# Nanobody substitutions against an anti-sigma factor antagonist

The target is an anti-sigma factor antagonist from Thiorhodovibrio.

Target sequence: MMPSNGQHLDRNTNSMDILVEKQSDALVFVIKGRLDGSTAPRLQEQLISQLAAAPVVILDCAALDYISSAGLRVLLLATKECKKAKRPFGICNLQNEVQEVFKMSGFSSIIGIFDSREQALEKLVPPA

Starting nanobody, the first baseline, numbered sequentially: EVQLVESGGGLVQAGGSLRLSCVASGIDISDDLMAWYRQPPGNERDWVATIFEEFIFYADSVKGRFTVSRDNAKNTLYLQMNSLEPEDTATYYCWDLDFKIWGQGTLVTVSS

Structure prediction before any mutation:
Amino acid sequence: MMPSNGQHLDRNTNSMDILVEKQSDALVFVIKGRLDGSTAPRLQEQLISQLAAAPVVILDCAALDYISSAGLRVLLLATKECKKAKRPFGICNLQNEVQEVFKMSGFSSIIGIFDSREQALEKLVPPA
Amino acid sequence: EVQLVESGGGLVQAGGSLRLSCVASGIDISDDLMAWYRQPPGNERDWVATIFEEFIFYADSVKGRFTVSRDNAKNTLYLQMNSLEPEDTATYYCWDLDFKIWGQGTLVTVSS
Repeated sequence: MMPSNGQHLDRNTNSMDILVEKQSDALVFVIKGRLDGSTAPRLQEQLISQLAAAPVVILDCAALDYISSAGLRVLLLATKECKKAKRPFGICNLQNEVQEVFKMSGFSSIIGIFDSREQALEKLVPPA
Repeated sequence: EVQLVESGGGLVQAGGSLRLSCVASGIDISDDLMAWYRQPPGNERDWVATIFEEFIFYADSVKGRFTVSRDNAKNTLYLQMNSLEPEDTATYYCWDLDFKIWGQGTLVTVSS
């Protein structure tokens, strides 16, 4: 029996894939692949357009293999917009190489970075 | 032959000021995420400040005293350091994210 639930894998293009999930009161963006100059505009459009619709926004980066300065710019914009709107925004599950980019750029000092989605949810979503 | 060269370090008394420069050659740093780091004697490199387009942010220990800027026409990154303290003594490095390169460093010594 083949999977028929609409899941798509982009195995041959090194593209980025974005899956949006609701979990608790958070909107979780699951990012897969590369966040670079060619893919950053698509994340920016999807992320910014949905910031007003969700009380908490979390990026789950477990499948994010690469980030460039263009990708980091999108995350900086999202951080700024969420802070302006007083909405929690966090990033979780960074792979070691990508986490090093955040550390080296100083970005980790201005945004919430969490080891797991559960930790991010616990810290950012108010208790019911 | 990509290179970052820091200059402007020296000996200064506490409360004084210095301006560091980082001149890039072989690359254009205008669009790059650039950072200043410092390495105190016997310690690891510590992040100081980052500049990327309109985004500018600082380590808590230097906020209000240090200012990063750049001059794209001169392909140069600057760090203005005011109200210097002995704890600011370190070798200062600039770093470019896109090319992942460091300069050679410039020594700043702050005497009490």

All structures and outcomes here are computed predictions, not assay results.

## CDR2 and CDR1 against the target's helices

The binder's Phe57, in CDR2, rests against target Leu76, Gly106, Phe107 and Ile110. Is Phe57 to Gly bad news for binding?

Yes, predicted binding weakens. Glycine holds no lasting contact and the binder shifts, probably because this hydrophobic patch needs a side chain to cover it.

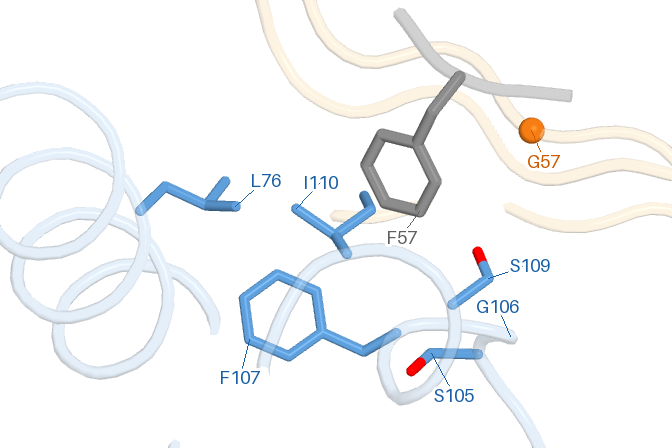
Phe57 to Gly near target Leu76, Phe107 and Ile110, with the old side chain gray, the new orange and the target blue. Dashes in these pictures mark polar contacts in a single prediction; a bond that most other predictions lack is treated as absent in the text.

In CDR1, the binder's Leu33 touches target Ser105. Does Leu33 to Lys raise, lower or preserve binding?

It lowers predicted binding sharply. Lysine lies against target Ser69 instead, where its charge seems to find no partner.

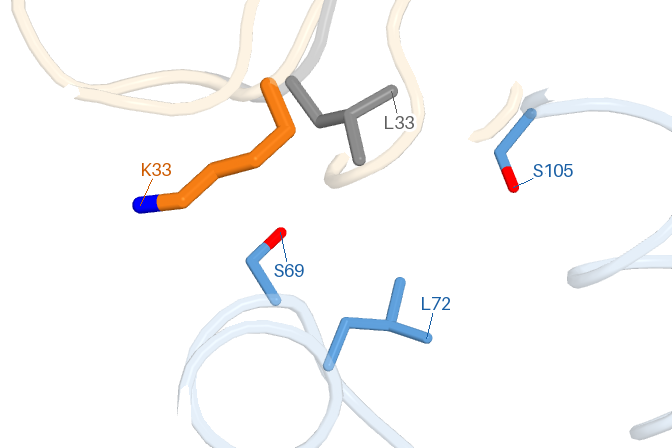
Leu33 to Lys beside target Ser69, Leu72 and Ser105.

The binder's Phe55 meets target Leu76, Leu77 and Lys80, beside Phe57 on its hydrophobic patch. What is your verdict on Phe55 to Tyr with Phe57 to Leu: help, hindrance or neither?

A predicted help, and this variant becomes the baseline. Tyr55 contacts target Leu76 and Phe107, while Leu57 keeps Gly106, Phe107 and Ile110. The binder's Leu33 also reaches Phe107 and gains a backbone hydrogen bond to target Ser69. The pair may fit more closely around Phe107, though neither substitution can be credited alone.

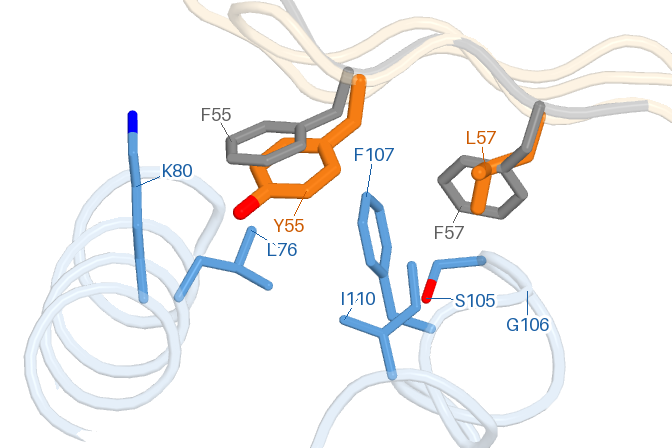
Phe55 to Tyr and Phe57 to Leu near target Leu76 and Phe107, with the old binder laid onto the new pose.

## Around target Ser69 and Ser105

In CDR3, the binder's Asp98 hydrogen-bonds to target Tyr66 and Ser69, while Leu33 and Tyr55 flank target Phe107. Would you estimate that Leu33 to Arg, Tyr55 to Ala and Asp98 to Pro improve, impair or maintain binding?

They likely impair it severely. No reliable complex emerges, so contacts cannot explain the result, although alanine lacks the ring and proline the hydrogen-bonding side chain.

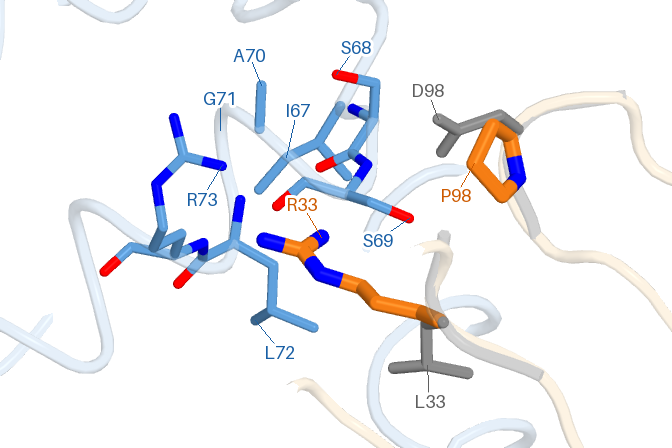
Leu33 to Arg and Asp98 to Pro near target Ser68 and Ser69, with the variant laid onto the baseline pose.

In CDR2, the binder's Thr50 hydrogen-bonds to the backbone of target Ser105, and Phe52 contacts Ser69, Leu72, Arg73, Leu76 and Phe107. Suppose Thr50 to Asn and Phe52 to Tyr were present: would the binder be poorer?

Yes, far poorer in the prediction. Asn50 keeps the hydrogen bond, but Tyr52 retains only target Ser69 and Arg73, and the salt bridge from binder Glu54 to target Lys80 disappears. Lost hydrophobic contact is a plausible cause.

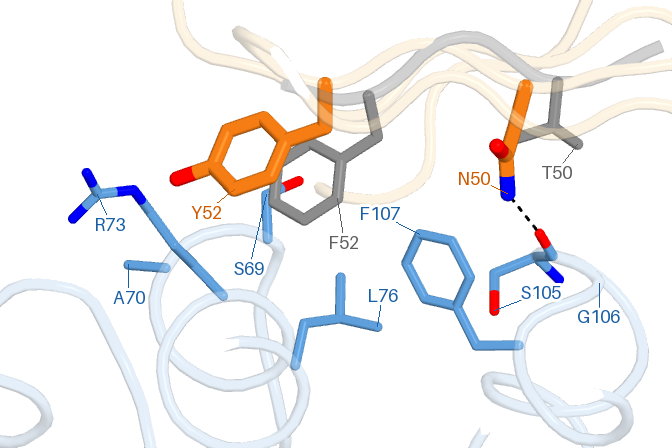
Thr50 to Asn and Phe52 to Tyr near target Arg73, Ser105 and Phe107.

The binder's Leu33 and Asp98 hold target Ser69, and Tyr55 covers target Leu76. In which direction do Leu33 to Tyr, Tyr55 to Asn and Asp98 to Arg push binding?

Steeply downward, as computed. The placement is too uncertain to separate the effects of added bulk, a lost ring and a reversed charge.

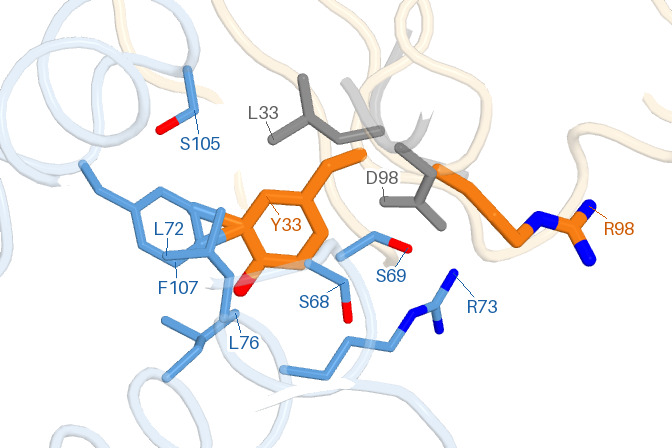
Leu33 to Tyr and Asp98 to Arg near target Ser69 and Phe107.

The binder's Thr50 sits on target Ser105, and Phe52 against target Leu72 and Leu76. Are Thr50 to Gln and Phe52 to Tyr bad news?

Yes, predicted binding falls heavily, with no dependable pose to interpret. Tyr52 is a suspect, having now appeared in another poor variant.

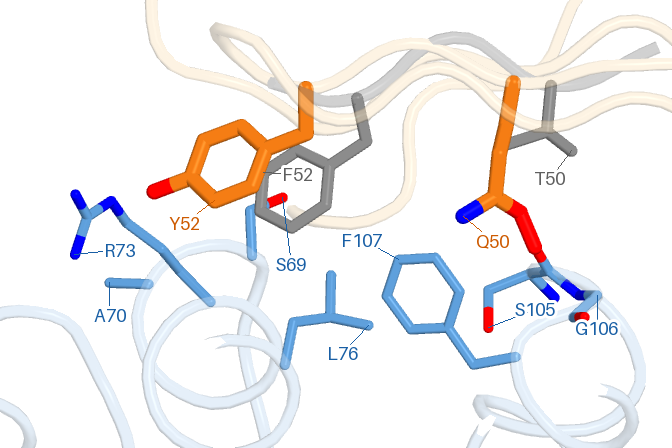
Thr50 to Gln and Phe52 to Tyr near target Leu76, Ser105 and Phe107.

The binder's Leu33 and Phe52 both touch target Phe107. Do Leu33 to Tyr and Phe52 to Tyr raise, lower or preserve binding?

They lower predicted binding greatly. The docking is unresolved, so crowding by the tyrosines is only a guess.

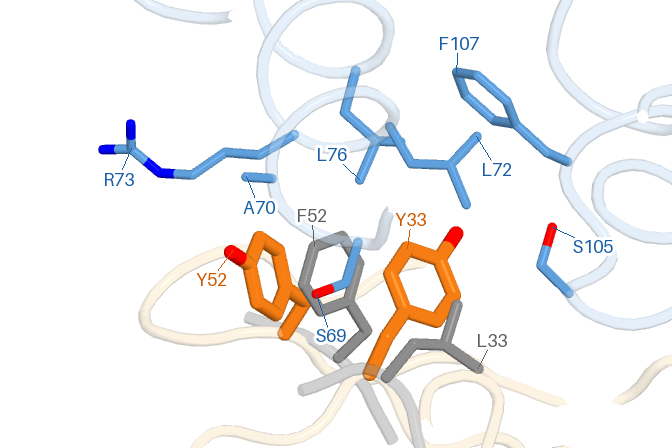
Leu33 to Tyr and Phe52 to Tyr near target Ser69, Leu72 and Phe107.

The binder's Thr50 bonds to target Ser105, Leu57 covers target Ile110, and Leu97 in CDR3 touches target Val101. What is your verdict on Thr50 to Ile, Leu57 to Phe and Leu97 to Arg?

A large predicted hindrance, with no trustworthy arrangement. The starting binder accommodates Phe57, so suspicion falls more on the lost hydroxyl at 50 or the charge at 97.

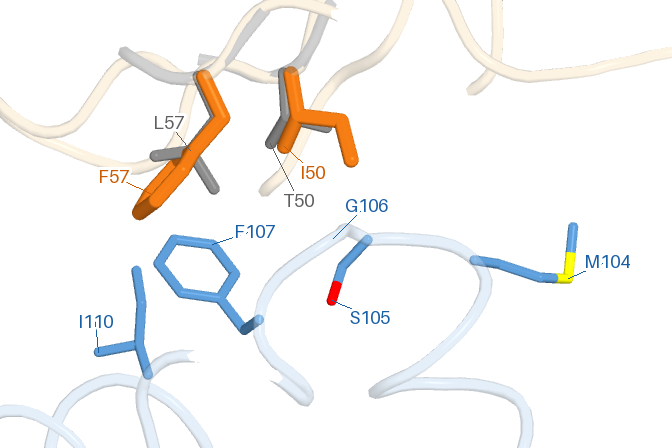
Thr50 to Ile and Leu57 to Phe near target Ser105 and Ile110, with the variant laid onto the baseline pose.

## The contacts with target Arg73 and Ser69

The binder's Leu33 touches target Ser105 and Phe107, Glu53 forms a salt bridge with target Arg73, and Trp95 rests on target Met104. Do Leu33 to Ser, Glu53 to Thr and Trp95 to Tyr improve, impair or maintain binding?

They likely impair it substantially. Ser33 adds a hydrogen bond to target Ser69 and Tyr95 still meets Met104, but Thr53 only grazes Arg73. Losing that salt bridge, along with binder Glu54's to target Lys80, may outweigh the gain.

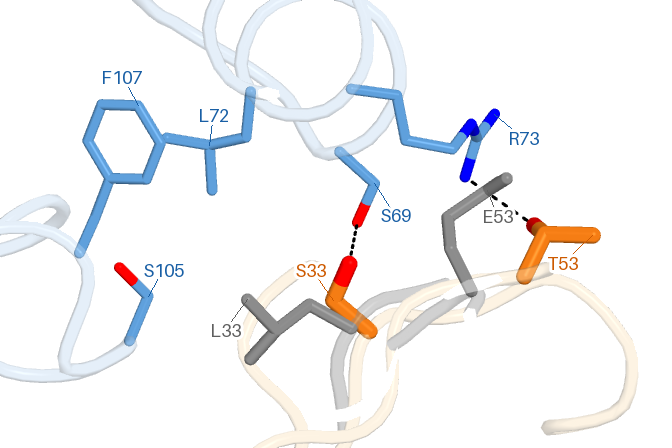
Leu33 to Ser and Glu53 to Thr near target Ser69 and Arg73.

The binder's Phe52 lies among target Leu72, Arg73, Leu76 and Phe107. Suppose Phe52 to Tyr were present alone: would the binder be poorer?

Yes, much poorer by prediction. Tyr52 hydrogen-bonds to the backbone of target Ser69 but leaves Leu72, Leu76 and Phe107. The hydroxyl apparently draws the ring off this nonpolar surface, which could account for much of the loss in earlier Tyr52 variants.

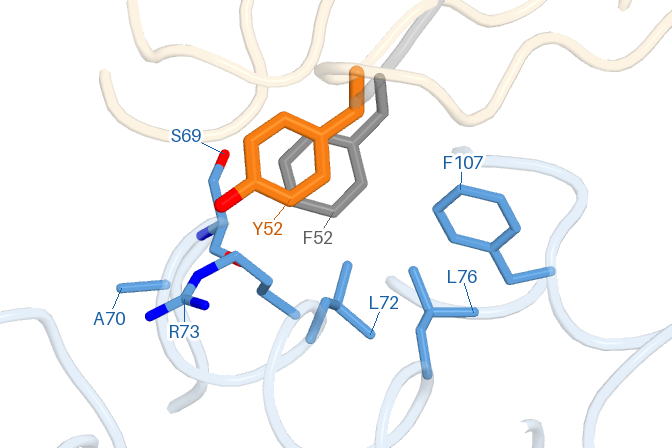
Phe52 to Tyr among target Ser69, Leu72, Leu76 and Phe107.

The binder's Asp31 only brushes target Ser69, whereas Asp98 hydrogen-bonds to it. In which direction do Asp31 to Pro and Asp98 to Gly push binding?

Downward, in the prediction. Pro31 remains peripheral, Gly98 keeps no stable contact, and Leu33 loses its backbone bond. A new bond from binder Asp32 to Ser69 seemingly cannot compensate.

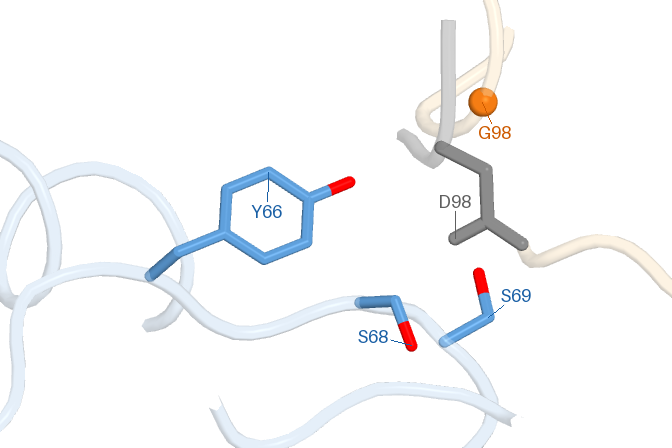
Asp98 to Gly near target Tyr66, Ser68 and Ser69.

## The loops surrounding target Phe107

The binder's Phe52 spans the surface from target Ser69 to Leu76 and Phe107. Is Phe52 to Leu bad news?

No, it is good news for predicted binding, and Leu52 enters the baseline. It keeps target Ser69, Leu72, Arg73 and Phe107, and binder Thr50 now reaches Phe107 too. A smaller nonpolar side chain may allow closer seating, even though the Glu54 salt bridge is lost.

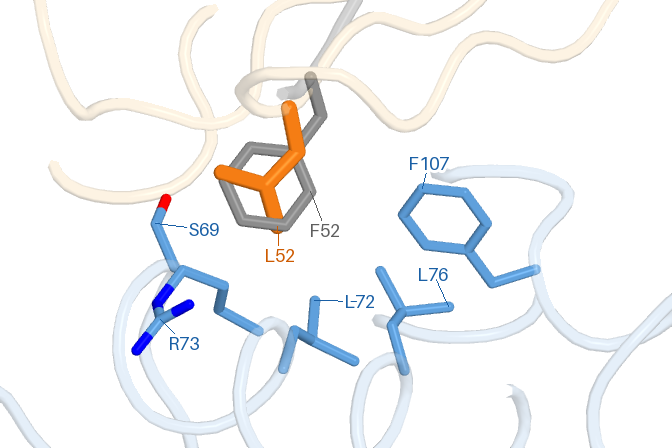
Phe52 to Leu among target Leu72, Arg73 and Phe107.

The binder's Leu52, Tyr55 and Leu57 all contact target Phe107. Do Leu52 to Asp, Tyr55 to Phe and Leu57 to Ile raise, lower or preserve binding?

They lower predicted binding sharply. Asp52 forms a salt bridge with target Arg73 but abandons Leu72 and Phe107. Phe55 also leaves Phe107, and Ile57 loses Gly106. The charge pair probably cannot repay the lost hydrophobic cover.

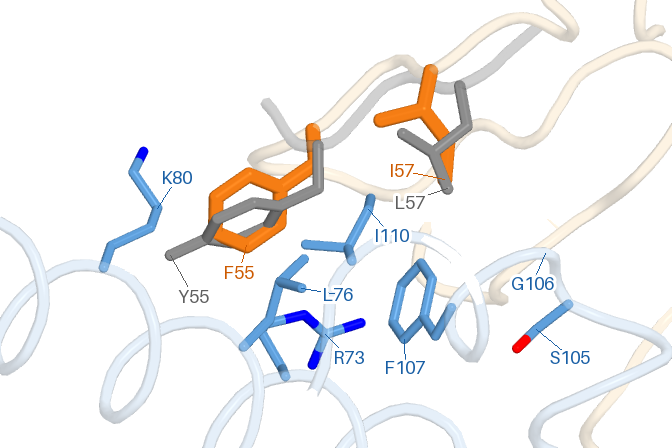
Tyr55 to Phe and Leu57 to Ile near target Leu76, Phe107 and Ile110.

The binder's Thr50 bonds to target Ser105, and Tyr55 touches target Leu76 and Phe107. What is your verdict on Thr50 to Gln with Tyr55 to Trp?

A predicted hindrance. Gln50 bonds to the backbone of target Gly106 instead, and Trp55 additionally reaches Lys80. These contacts do not clearly explain the decline.

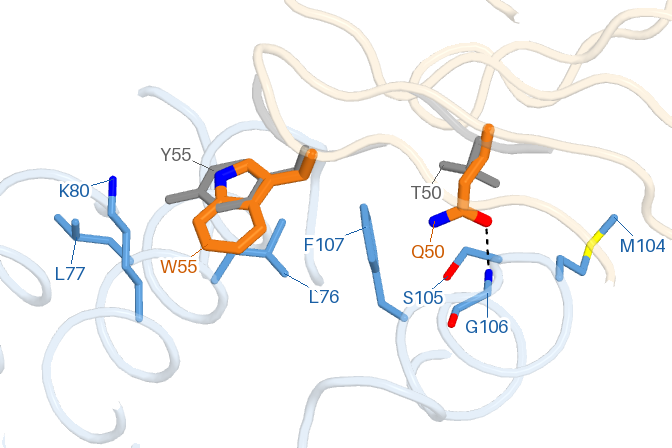
Thr50 to Gln and Tyr55 to Trp near target Lys80, Gly106 and Phe107.

The binder's Leu33, Tyr55 and Leu57 surround target Phe107. Do Leu33 to Arg, Tyr55 to Met and Leu57 to Arg improve, impair or maintain binding?

They likely impair it severely. Arg33 bonds to target Ser105 and Met55 preserves its position's contacts, but Arg57 loses Phe107 and Ile110. The binder shifts, pulling framework Tyr37 off target Met104 and Trp47 off Gly106. Long, charged side chains probably suit this patch poorly.

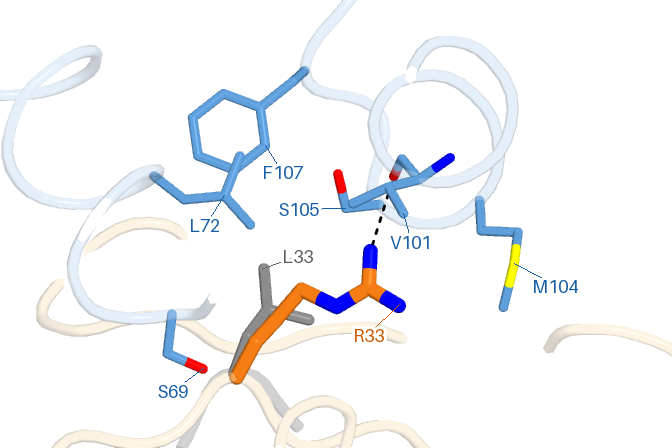
Leu33 to Arg near target Ser69, Ser105 and Phe107.

The binder's Asp32 skims target Ser69, Leu33 touches target Ser105 and Phe107, and Glu53 pairs with target Arg73. Suppose Asp32 to Tyr, Leu33 to Thr and Glu53 to Asp were present: would the binder be poorer?

No, it is predicted to be better, and all three substitutions are kept. Thr33 adds a hydrogen bond to target Ser69, Asp53 preserves the salt bridge, and Tyr32 makes only glancing contact. The backbones of binder Ser30 and Asp31 now bond to Arg73, and Glu54 regains target Lys80. This richer polar network may explain the gain, though no substitution is isolated.

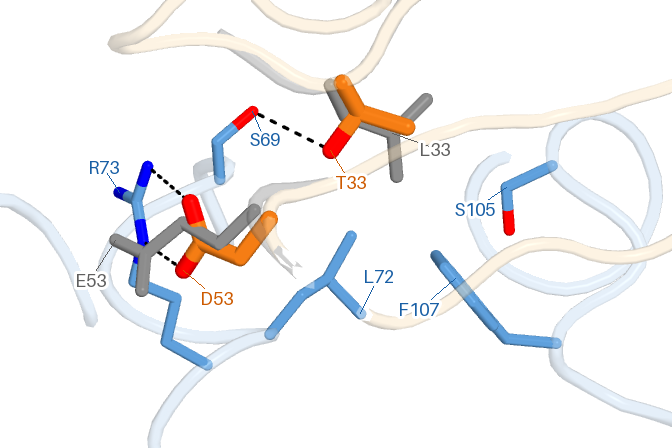
Leu33 to Thr and Glu53 to Asp near target Ser69 and Arg73.

## What this target wants from a binder

That variant is the best overall, with a confidently modelled interface and far better predicted binding than the start.

Final sequence: EVQLVESGGGLVQAGGSLRLSCVASGIDISDYTMAWYRQPPGNERDWVATILDEYILYADSVKGRFTVSRDNAKNTLYLQMNSLEPEDTATYYCWDLDFKIWGQGTLVTVSS

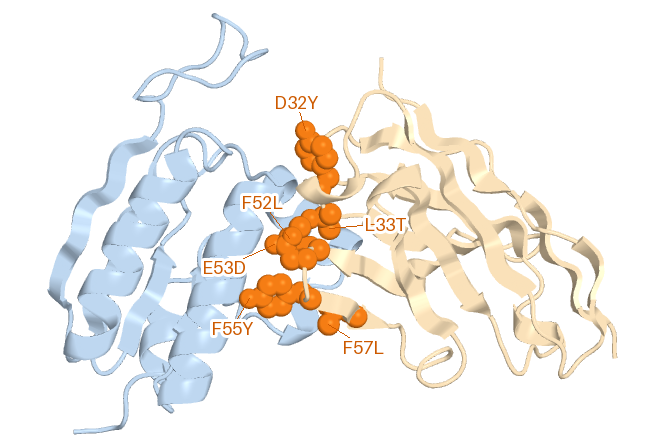
The final complex, with the target pale blue, the binder pale orange and substituted side chains as orange spheres.

The predictions favor hydrophobic cover over target Leu76, Phe107 and Ile110, supplied by binder Leu52, Tyr55 and Leu57. Binder Tyr37, Trp95 and Trp102 gather around target Met104, with Trp47 on Gly106 and Leu97 on Val101.

Around that core they favor short polar side chains: binder Thr33 and Asp98 for target Ser69, and Thr50 for the Ser105 backbone. Acidic residues at binder positions 53 and 54 pair with target Arg73 and Lys80.

They most clearly disfavor tyrosine at binder position 52, lysine at 33 and glycine at 57. Evidence from combined substitutions also warns against arginine or tyrosine at 33, charge at 52 or 57, and replacing Thr50 or Asp98.